Interviewer: The target is a FeoA family protein from Amphibacillus: MKLPNCQRGKNFRIINLPHDQMLSIFSIASGSIIKVLAKQPFKGPVLLQINRRKVAIGYDIAKQIIVEEVVGFGLS

The starting nanobody, numbered sequentially along its chain, is: QVQLVESGGALVQPGGSLRLSCAASGFTIGDYLMRWYRQAPGKEREWVAGMIGFEDLKSYEDSVKGRFTISRDDARNTVYLQMNSLKPEDTAVYYCNVDTFRGYWGQGTQVTVSS

Modelled complex:
């Protein structure tokens, strides 16, 4: 699932993401857990919660981030 | 570079309490799904508890609900498992795990609940 298509208030695990300095600076990496807080209309930024940080990711980068919903904590 | 070190295992009497620690290095625990597992001799490793970086998102295996509490200390980069009302069936080696990094497992810490 691409990040811009995610429901607000849900938790997601990052499966794949582009190589990008801003993502690296905020320690957003494969396996990181995020929550989608808000999405702006018309291909606007996606606001994420990661740990104690809130990060706005532009649509062009966000559309390249693949995630899956976290539904259970016991699966490997 | 990624390392998980469990500690705090001990021999305790039934009904006792114990707190396990999992010190992590090479990553920030709050960014990931952190889990506890346990394995009794001759049994399969079973999931016990998990939490994600938002402290209100915790989950437990049914047999430990209400007795065990998972928590973390971000300043120490350490995950805890508070175990109360311990029973002989809780006897196991306890392991912590981070969901994604190559299935990393610590060496475990032995918990023994016996009279």

Designer: Every structure and every verdict on binding here is a prediction from a modeled interface, not a measurement.

Interviewer: What happens with G50R, S59F and T100L?

Designer: In the binder's CDR2, Gly50 grazes target Phe73 and Ser59 packs against it, while Thr100 in CDR3 rests on target Gly31. The variant ranks lower than the starting design, which remains the template. The model cannot place it reliably. Two larger side chains may crowd Phe73, but the three effects cannot be separated.

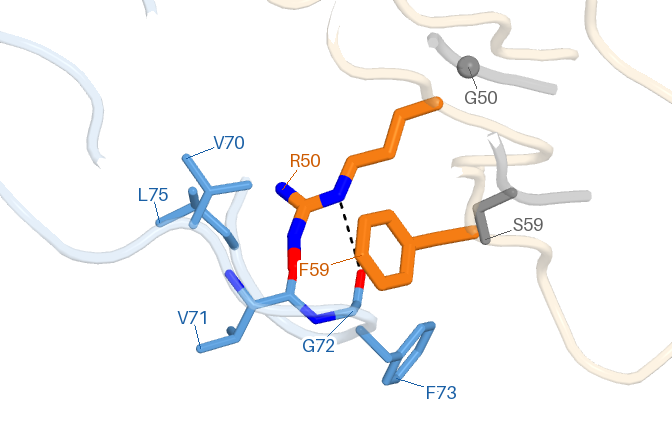
G50R and S59F near target Gly72, Phe73 and Leu75, with old side chains gray, new ones orange and target residues blue. Only one of the repeated predictions is pictured each time, with dashes for its possible hydrogen bonds; the discussion ignores those that don't recur across predictions.

Interviewer: What about L33V with G50E?

Designer: Leu33 in CDR1 lies against target Ile33 and Phe73, and Gly50 skims that same ring. This pair is expected to hurt, so it is dropped. No dependable pose emerges. Valine shortens a hydrophobic contact, and glutamate brings charge beside a nonpolar ring; either could be responsible.

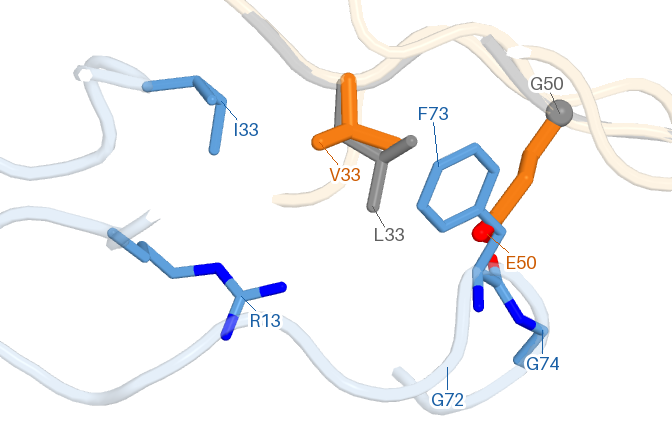
L33V and G50E, overlaid on the template's pose, near target Ile33 and Phe73.

Interviewer: And Y32T with R35L?

Designer: Both are in CDR1. Tyr32 covers target Gly31 and Ser32, and Arg35 lightly touches the target's tail, from Phe73 to Ser76. The variant ranks worse and is set aside. Its placement is uncertain, though losing a broad ring or a long polar side chain could plausibly cost contact.

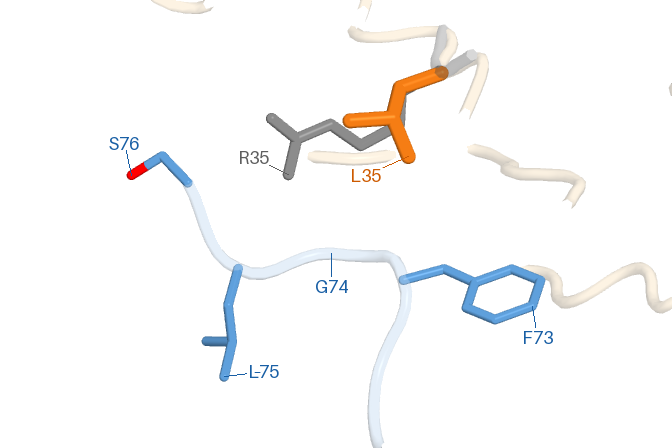
R35L, overlaid on the template's pose, beside target Phe73 through Ser76.

Interviewer: How do T28D, D31N and D99L fare?

Designer: In CDR1, Thr28 brushes target Asn51. Asp31 pairs backbone to backbone with target Ile33, hydrogen-bonds to Asn51 and forms a salt bridge with Arg53. In CDR3, Asp99 forms a salt bridge with target Arg13. The combination ranks higher and becomes the template.

Asp28 now hydrogen-bonds to Asn51, Asn31 keeps only the backbone pairing, and Leu99 packs on Arg13. Exposed salt bridges often contribute little, so these may be dispensable, but no single substitution can take the credit.

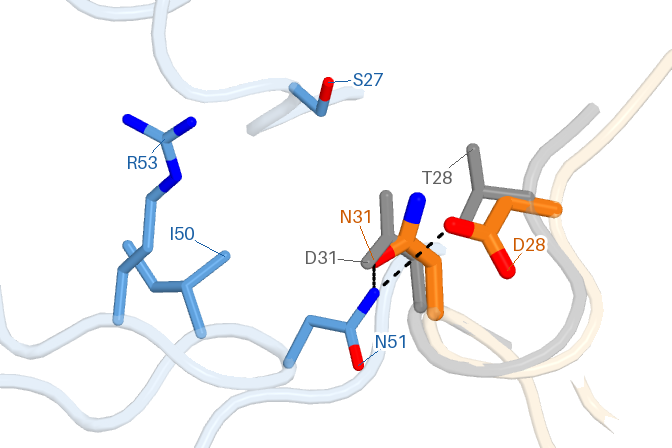
D31N and T28D near target Ile50, Asn51 and Arg53.

Interviewer: What does a round with G30K, K58N and S59A bring?

Designer: Gly30 in CDR1 just reaches target Asn51. In CDR2, Lys58 grazes target Phe73 and Ser59 packs on it. This variant is far less likely to bind, by the model, and is discarded. With no trustworthy pose, the cause stays open; replacing glycine might restrict the loop's shape.

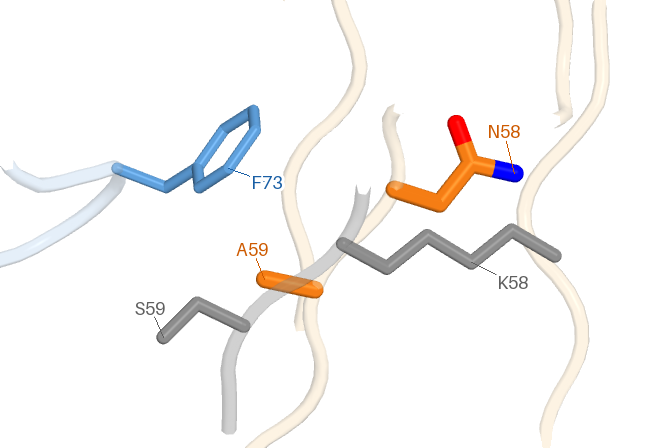
S59A and K58N beside target Phe73.

Interviewer: Suppose the substitutions are L33I and S59V.

Designer: Binder Leu33 and Ser59 both contact target Phe73, and Leu33 also meets target Ile33. The pair is predicted to be very damaging, so the template stands. The model finds no convincing arrangement. Both new side chains branch close to the backbone, which may fit poorly around the ring.

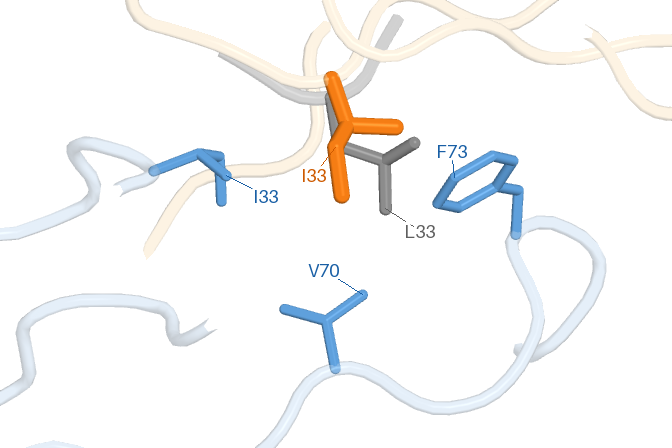
L33I near target Ile33, Val70 and Phe73.

Interviewer: What does G50F do alone?

Designer: Binder Gly50 makes only glancing contact with target Phe73. Phenylalanine there ranks far lower and is not kept. No reliable complex comes out, but as arginine and glutamate also appear in poorer variants, I infer that glycine leaves room the target needs.

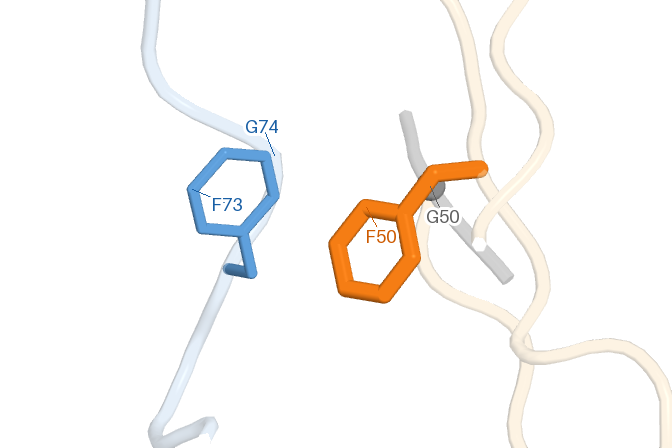
G50F beside target Phe73 and Gly74.

Interviewer: How about G30E, R35K and E55D?

Designer: Gly30 brushes target Asn51, and in this template Arg35 hydrogen-bonds to the backbone of target Phe73. Glu55 in CDR2 hydrogen-bonds to target Asn11 and forms a salt bridge with Lys35. The set is expected to hurt badly and is dropped. Its pose is unresolved. R35K and E55D preserve charge but alter reach, which may matter, though G30E could also be to blame.

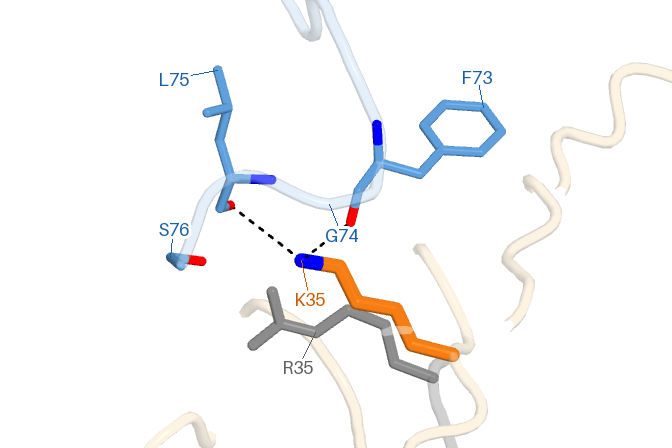
R35K beside target Phe73 through Ser76.

Interviewer: And L33F, F54N and T100V together?

Designer: Leu33 sits on target Ile33 and Phe73, and Thr100 on target Gly31. Phe54 in CDR2 spreads over target Ile33, Ile34, Lys35, Gln49 and Asn51. The variant ranks far worse, leaving the template unchanged. It cannot be positioned with confidence. Asparagine would give up much nonpolar surface, and a ring at 33 might not fit.

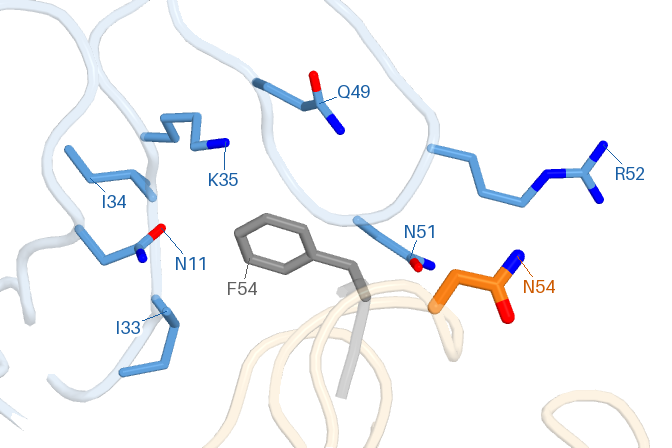
F54N near target Ile33, Ile34, Lys35, Gln49 and Asn51.

Interviewer: What comes of L57D?

Designer: Leu57 in CDR2 packs against target Phe73. Aspartate is predicted to be advantageous and is carried forward. It forms a salt bridge with target Lys35, so an acid may suit this edge of the site. Elsewhere, binder Thr100 gains a backbone hydrogen bond to target Arg13, and Phe54 leaves target Ile34, so the benefit need not be local.

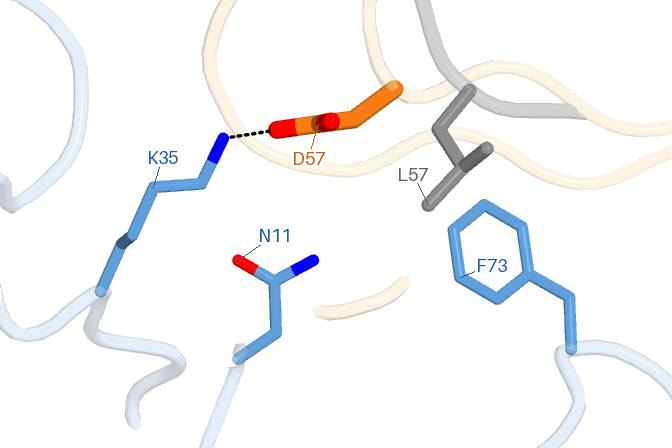
L57D near target Asn11, Lys35 and Phe73.

Interviewer: What about K58T and T100M?

Designer: Binder Lys58 skims target Phe73, and Thr100 has that backbone bond to Arg13. The pair ranks better and joins the template. Thr58 and Met100 make the same contacts as their predecessors, while Asp57 loses its salt bridge. The contacts do not explain the gain.

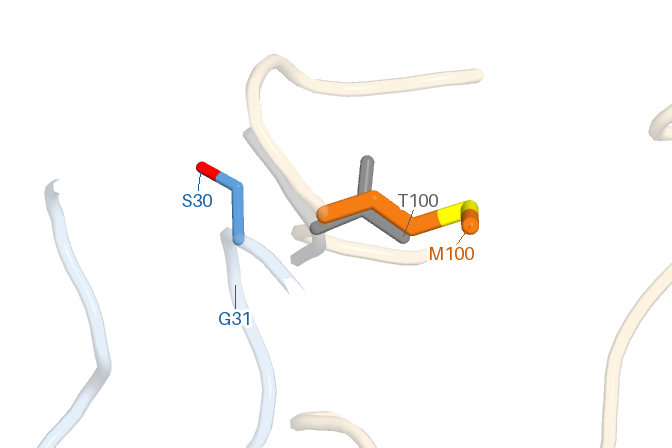
T100M near target Ser30 and Gly31.

Interviewer: How does F54I with S59V turn out?

Designer: Binder Phe54 now rests on target Asn51 and Arg52, and Ser59 on Phe73. Together the substitutions rank lower and are not adopted. Ile54 packs on target Lys35, Gln49 and Asn51, and Val59 still meets Phe73. Binder Asn31 gains contact with target Ile50, but framework Tyr37 loses its hydrogen bond to the backbone of target Gly74. This round cannot tell which substitution is costly.

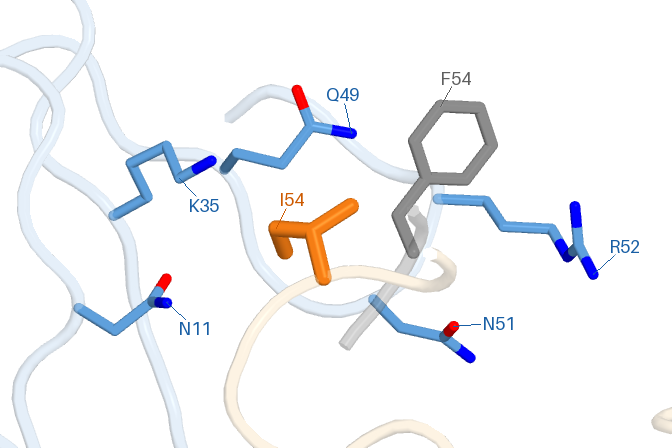
F54I near target Lys35, Gln49, Asn51 and Arg52.

Interviewer: And L33I paired with S59F?

Designer: Binder Leu33 touches target Ile33 and Phe73, and Ser59 also touches Phe73. The model makes this variant much less likely to bind, so the template stays.

Both positions lose Phe73: binder Ile33 packs on target Ile33 and Val70, and Phe59 only grazes Gly72. Binder Asp28 regains a hydrogen bond to target Asn51, but Arg72 loses one there, and Arg35 and Tyr37 lose theirs to the backbone of Phe73 and Gly74. The target's tail appears to be displaced.

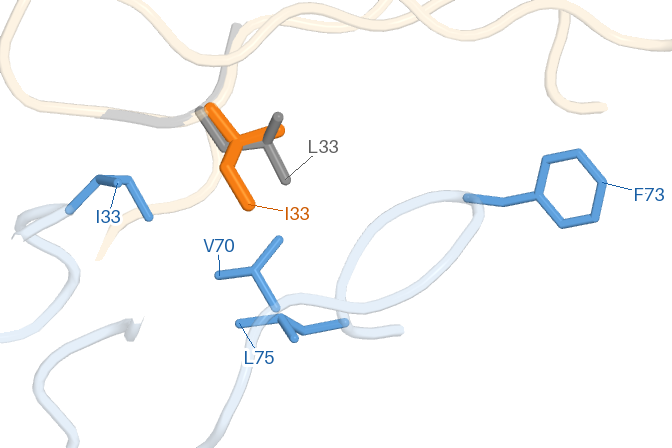
L33I near target Ile33, Val70, Phe73 and Leu75.

Interviewer: What happens with R35Y by itself?

Designer: Binder Arg35 hydrogen-bonds to the backbone of target Phe73 and Leu75. Tyrosine is expected to hurt greatly and is rejected. No credible pose results. Arginine can probably bridge backbone carbonyls in a way that tyrosine, lysine and leucine cannot, although only tyrosine is tested alone.

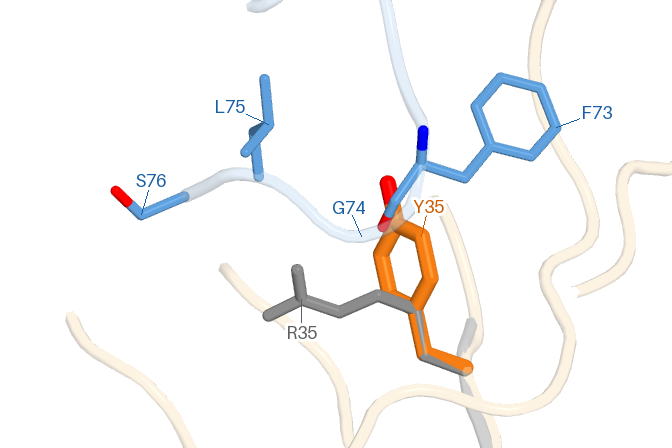
R35Y, overlaid on the template's pose, beside target Phe73 through Ser76.

Interviewer: And F54I by itself?

Designer: Binder Phe54 again starts against target Asn51 and Arg52. This variant ranks far higher and becomes the template.

Ile54 packs on target Ile33, Ile34, Lys35 and Gln49, suggesting that a compact hydrophobic side chain fits these strands better than a ring. Binder Asn31 gains packing on target Ile50, Asp57 packs on Phe73, and Asp56 forms a salt bridge with Arg52. Asp57's hydrogen bond to target Asn11 disappears, as does Tyr37's to Gly74.

The comparison points to S59V as the liability in the earlier pair. Tyr37's bond is lost in both variants, so it is unlikely to explain that setback.

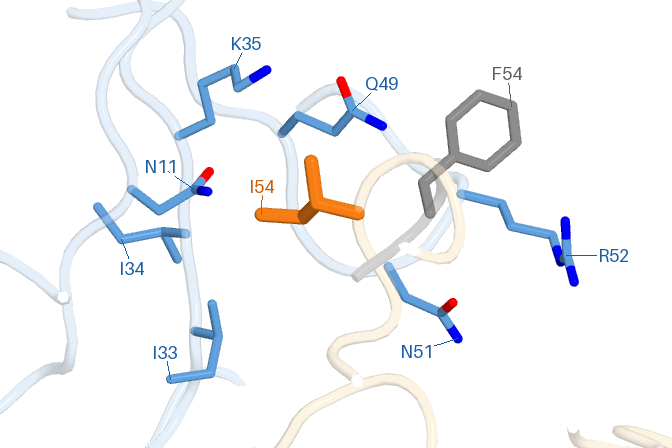
F54I near target Ile33, Ile34, Lys35 and Gln49.

Interviewer: What does G30M do?

Designer: Binder Gly30 has only slight contact with target Asn51. Methionine ranks worse, so glycine stays. Met30 packs on Asn51 and binder Asn31 gains a hydrogen bond to it, but framework Arg72 loses its own, and Asp56 loses its salt bridge to target Arg52. A side chain here may disturb the surrounding polar contacts, which also fits the variants carrying lysine or glutamate.

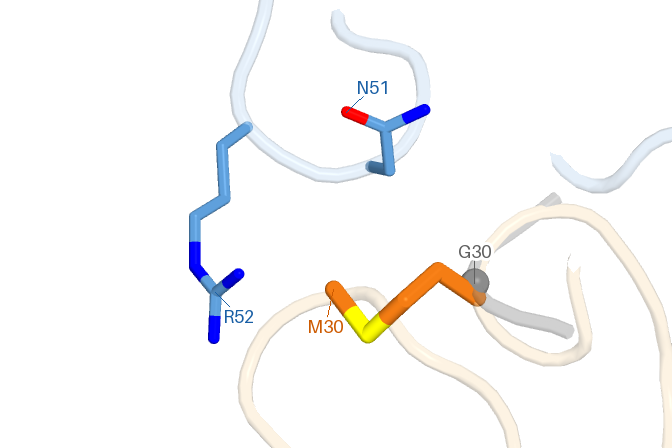
G30M beside target Asn51 and Arg52.

Interviewer: How about L99Y?

Designer: Binder Leu99 packs on target Arg13. Tyrosine is predicted to be tolerated, ranking about the same, and the template keeps leucine. Tyr99 only brushes target Arg13 and Gly31, and Met100 loses its backbone bond to Arg13. Those contacts apparently contribute little.

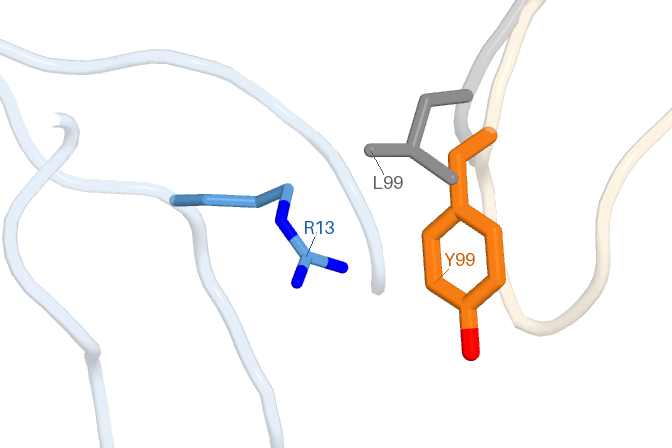
L99Y beside target Arg13.

Interviewer: And L33V, R35L and F101Y?

Designer: Binder Leu33 packs on target Ile33 and Phe73, Arg35 bonds to the backbone of Phe73 and Leu75, and Phe101 in CDR3 grazes target Ser30 and Gly31. The trio is predicted to be severely damaging and is dropped. The model settles on no clear pose. Shortening leucine and removing arginine could both loosen the hold on the tail, while F101Y's part is unknown.

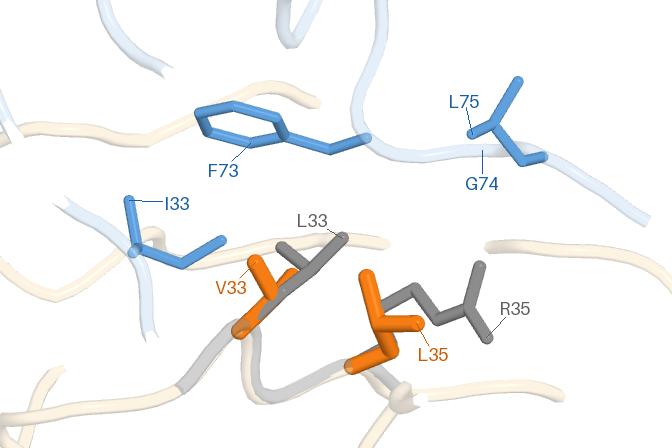
L33V and R35L, overlaid on the template's pose, near target Ile33, Phe73, Gly74 and Leu75.

Interviewer: Which design comes out best overall?

Designer: The template carrying T28D, D31N, F54I, L57D, K58T, D99L and T100M. It ranks far higher than the start, and its modeled interface is confident. Its sequence is: QVQLVESGGALVQPGGSLRLSCAASGFDIGNYLMRWYRQAPGKEREWVAGMIGIEDDTSYEDSVKGRFTISRDDARNTVYLQMNSLKPEDTAVYYCNVLMFRGYWGQGTQVTVSS

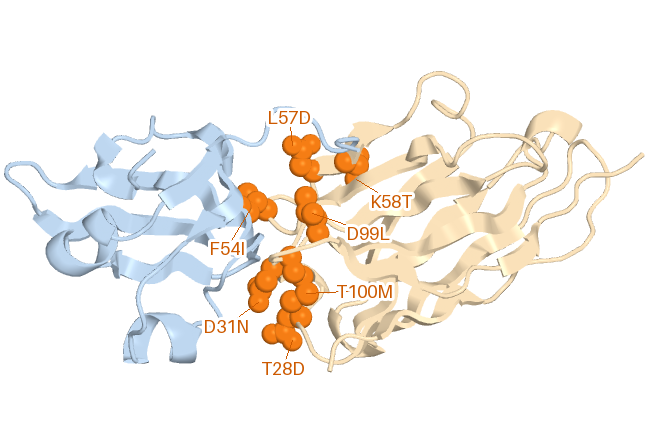
The whole final complex, with the target pale blue, the binder pale orange and side chains that differ from the start as orange spheres.

Interviewer: What does this target want from a binder?

Designer: The predictions favor a close fit around target Phe73. Binder Leu33, Trp47 and Ile52 supply hydrophobic packing, Ser59 adds a small side chain, Gly50 seems to leave space, and Arg35 hydrogen-bonds to the tail's backbone.

Along the target's strands, they favor backbone pairing between binder Asn31 and target Ile33, Tyr32 over target Gly31 and Ser32, and a compact hydrophobic residue at 54, where isoleucine gives the clearest gain. At the edges, binder Glu55 pairs with target Lys35, and Asp56 and Asp74 with target Arg52. Aspartate is preferred to leucine at 57, while 99 accepts leucine or tyrosine.

The predictions argue against adding bulk at binder positions 30 and 50 or replacing Arg35. Leu33 and Ser59 also look best left alone: every variant that changes either ranks lower, although neither is ever changed on its own.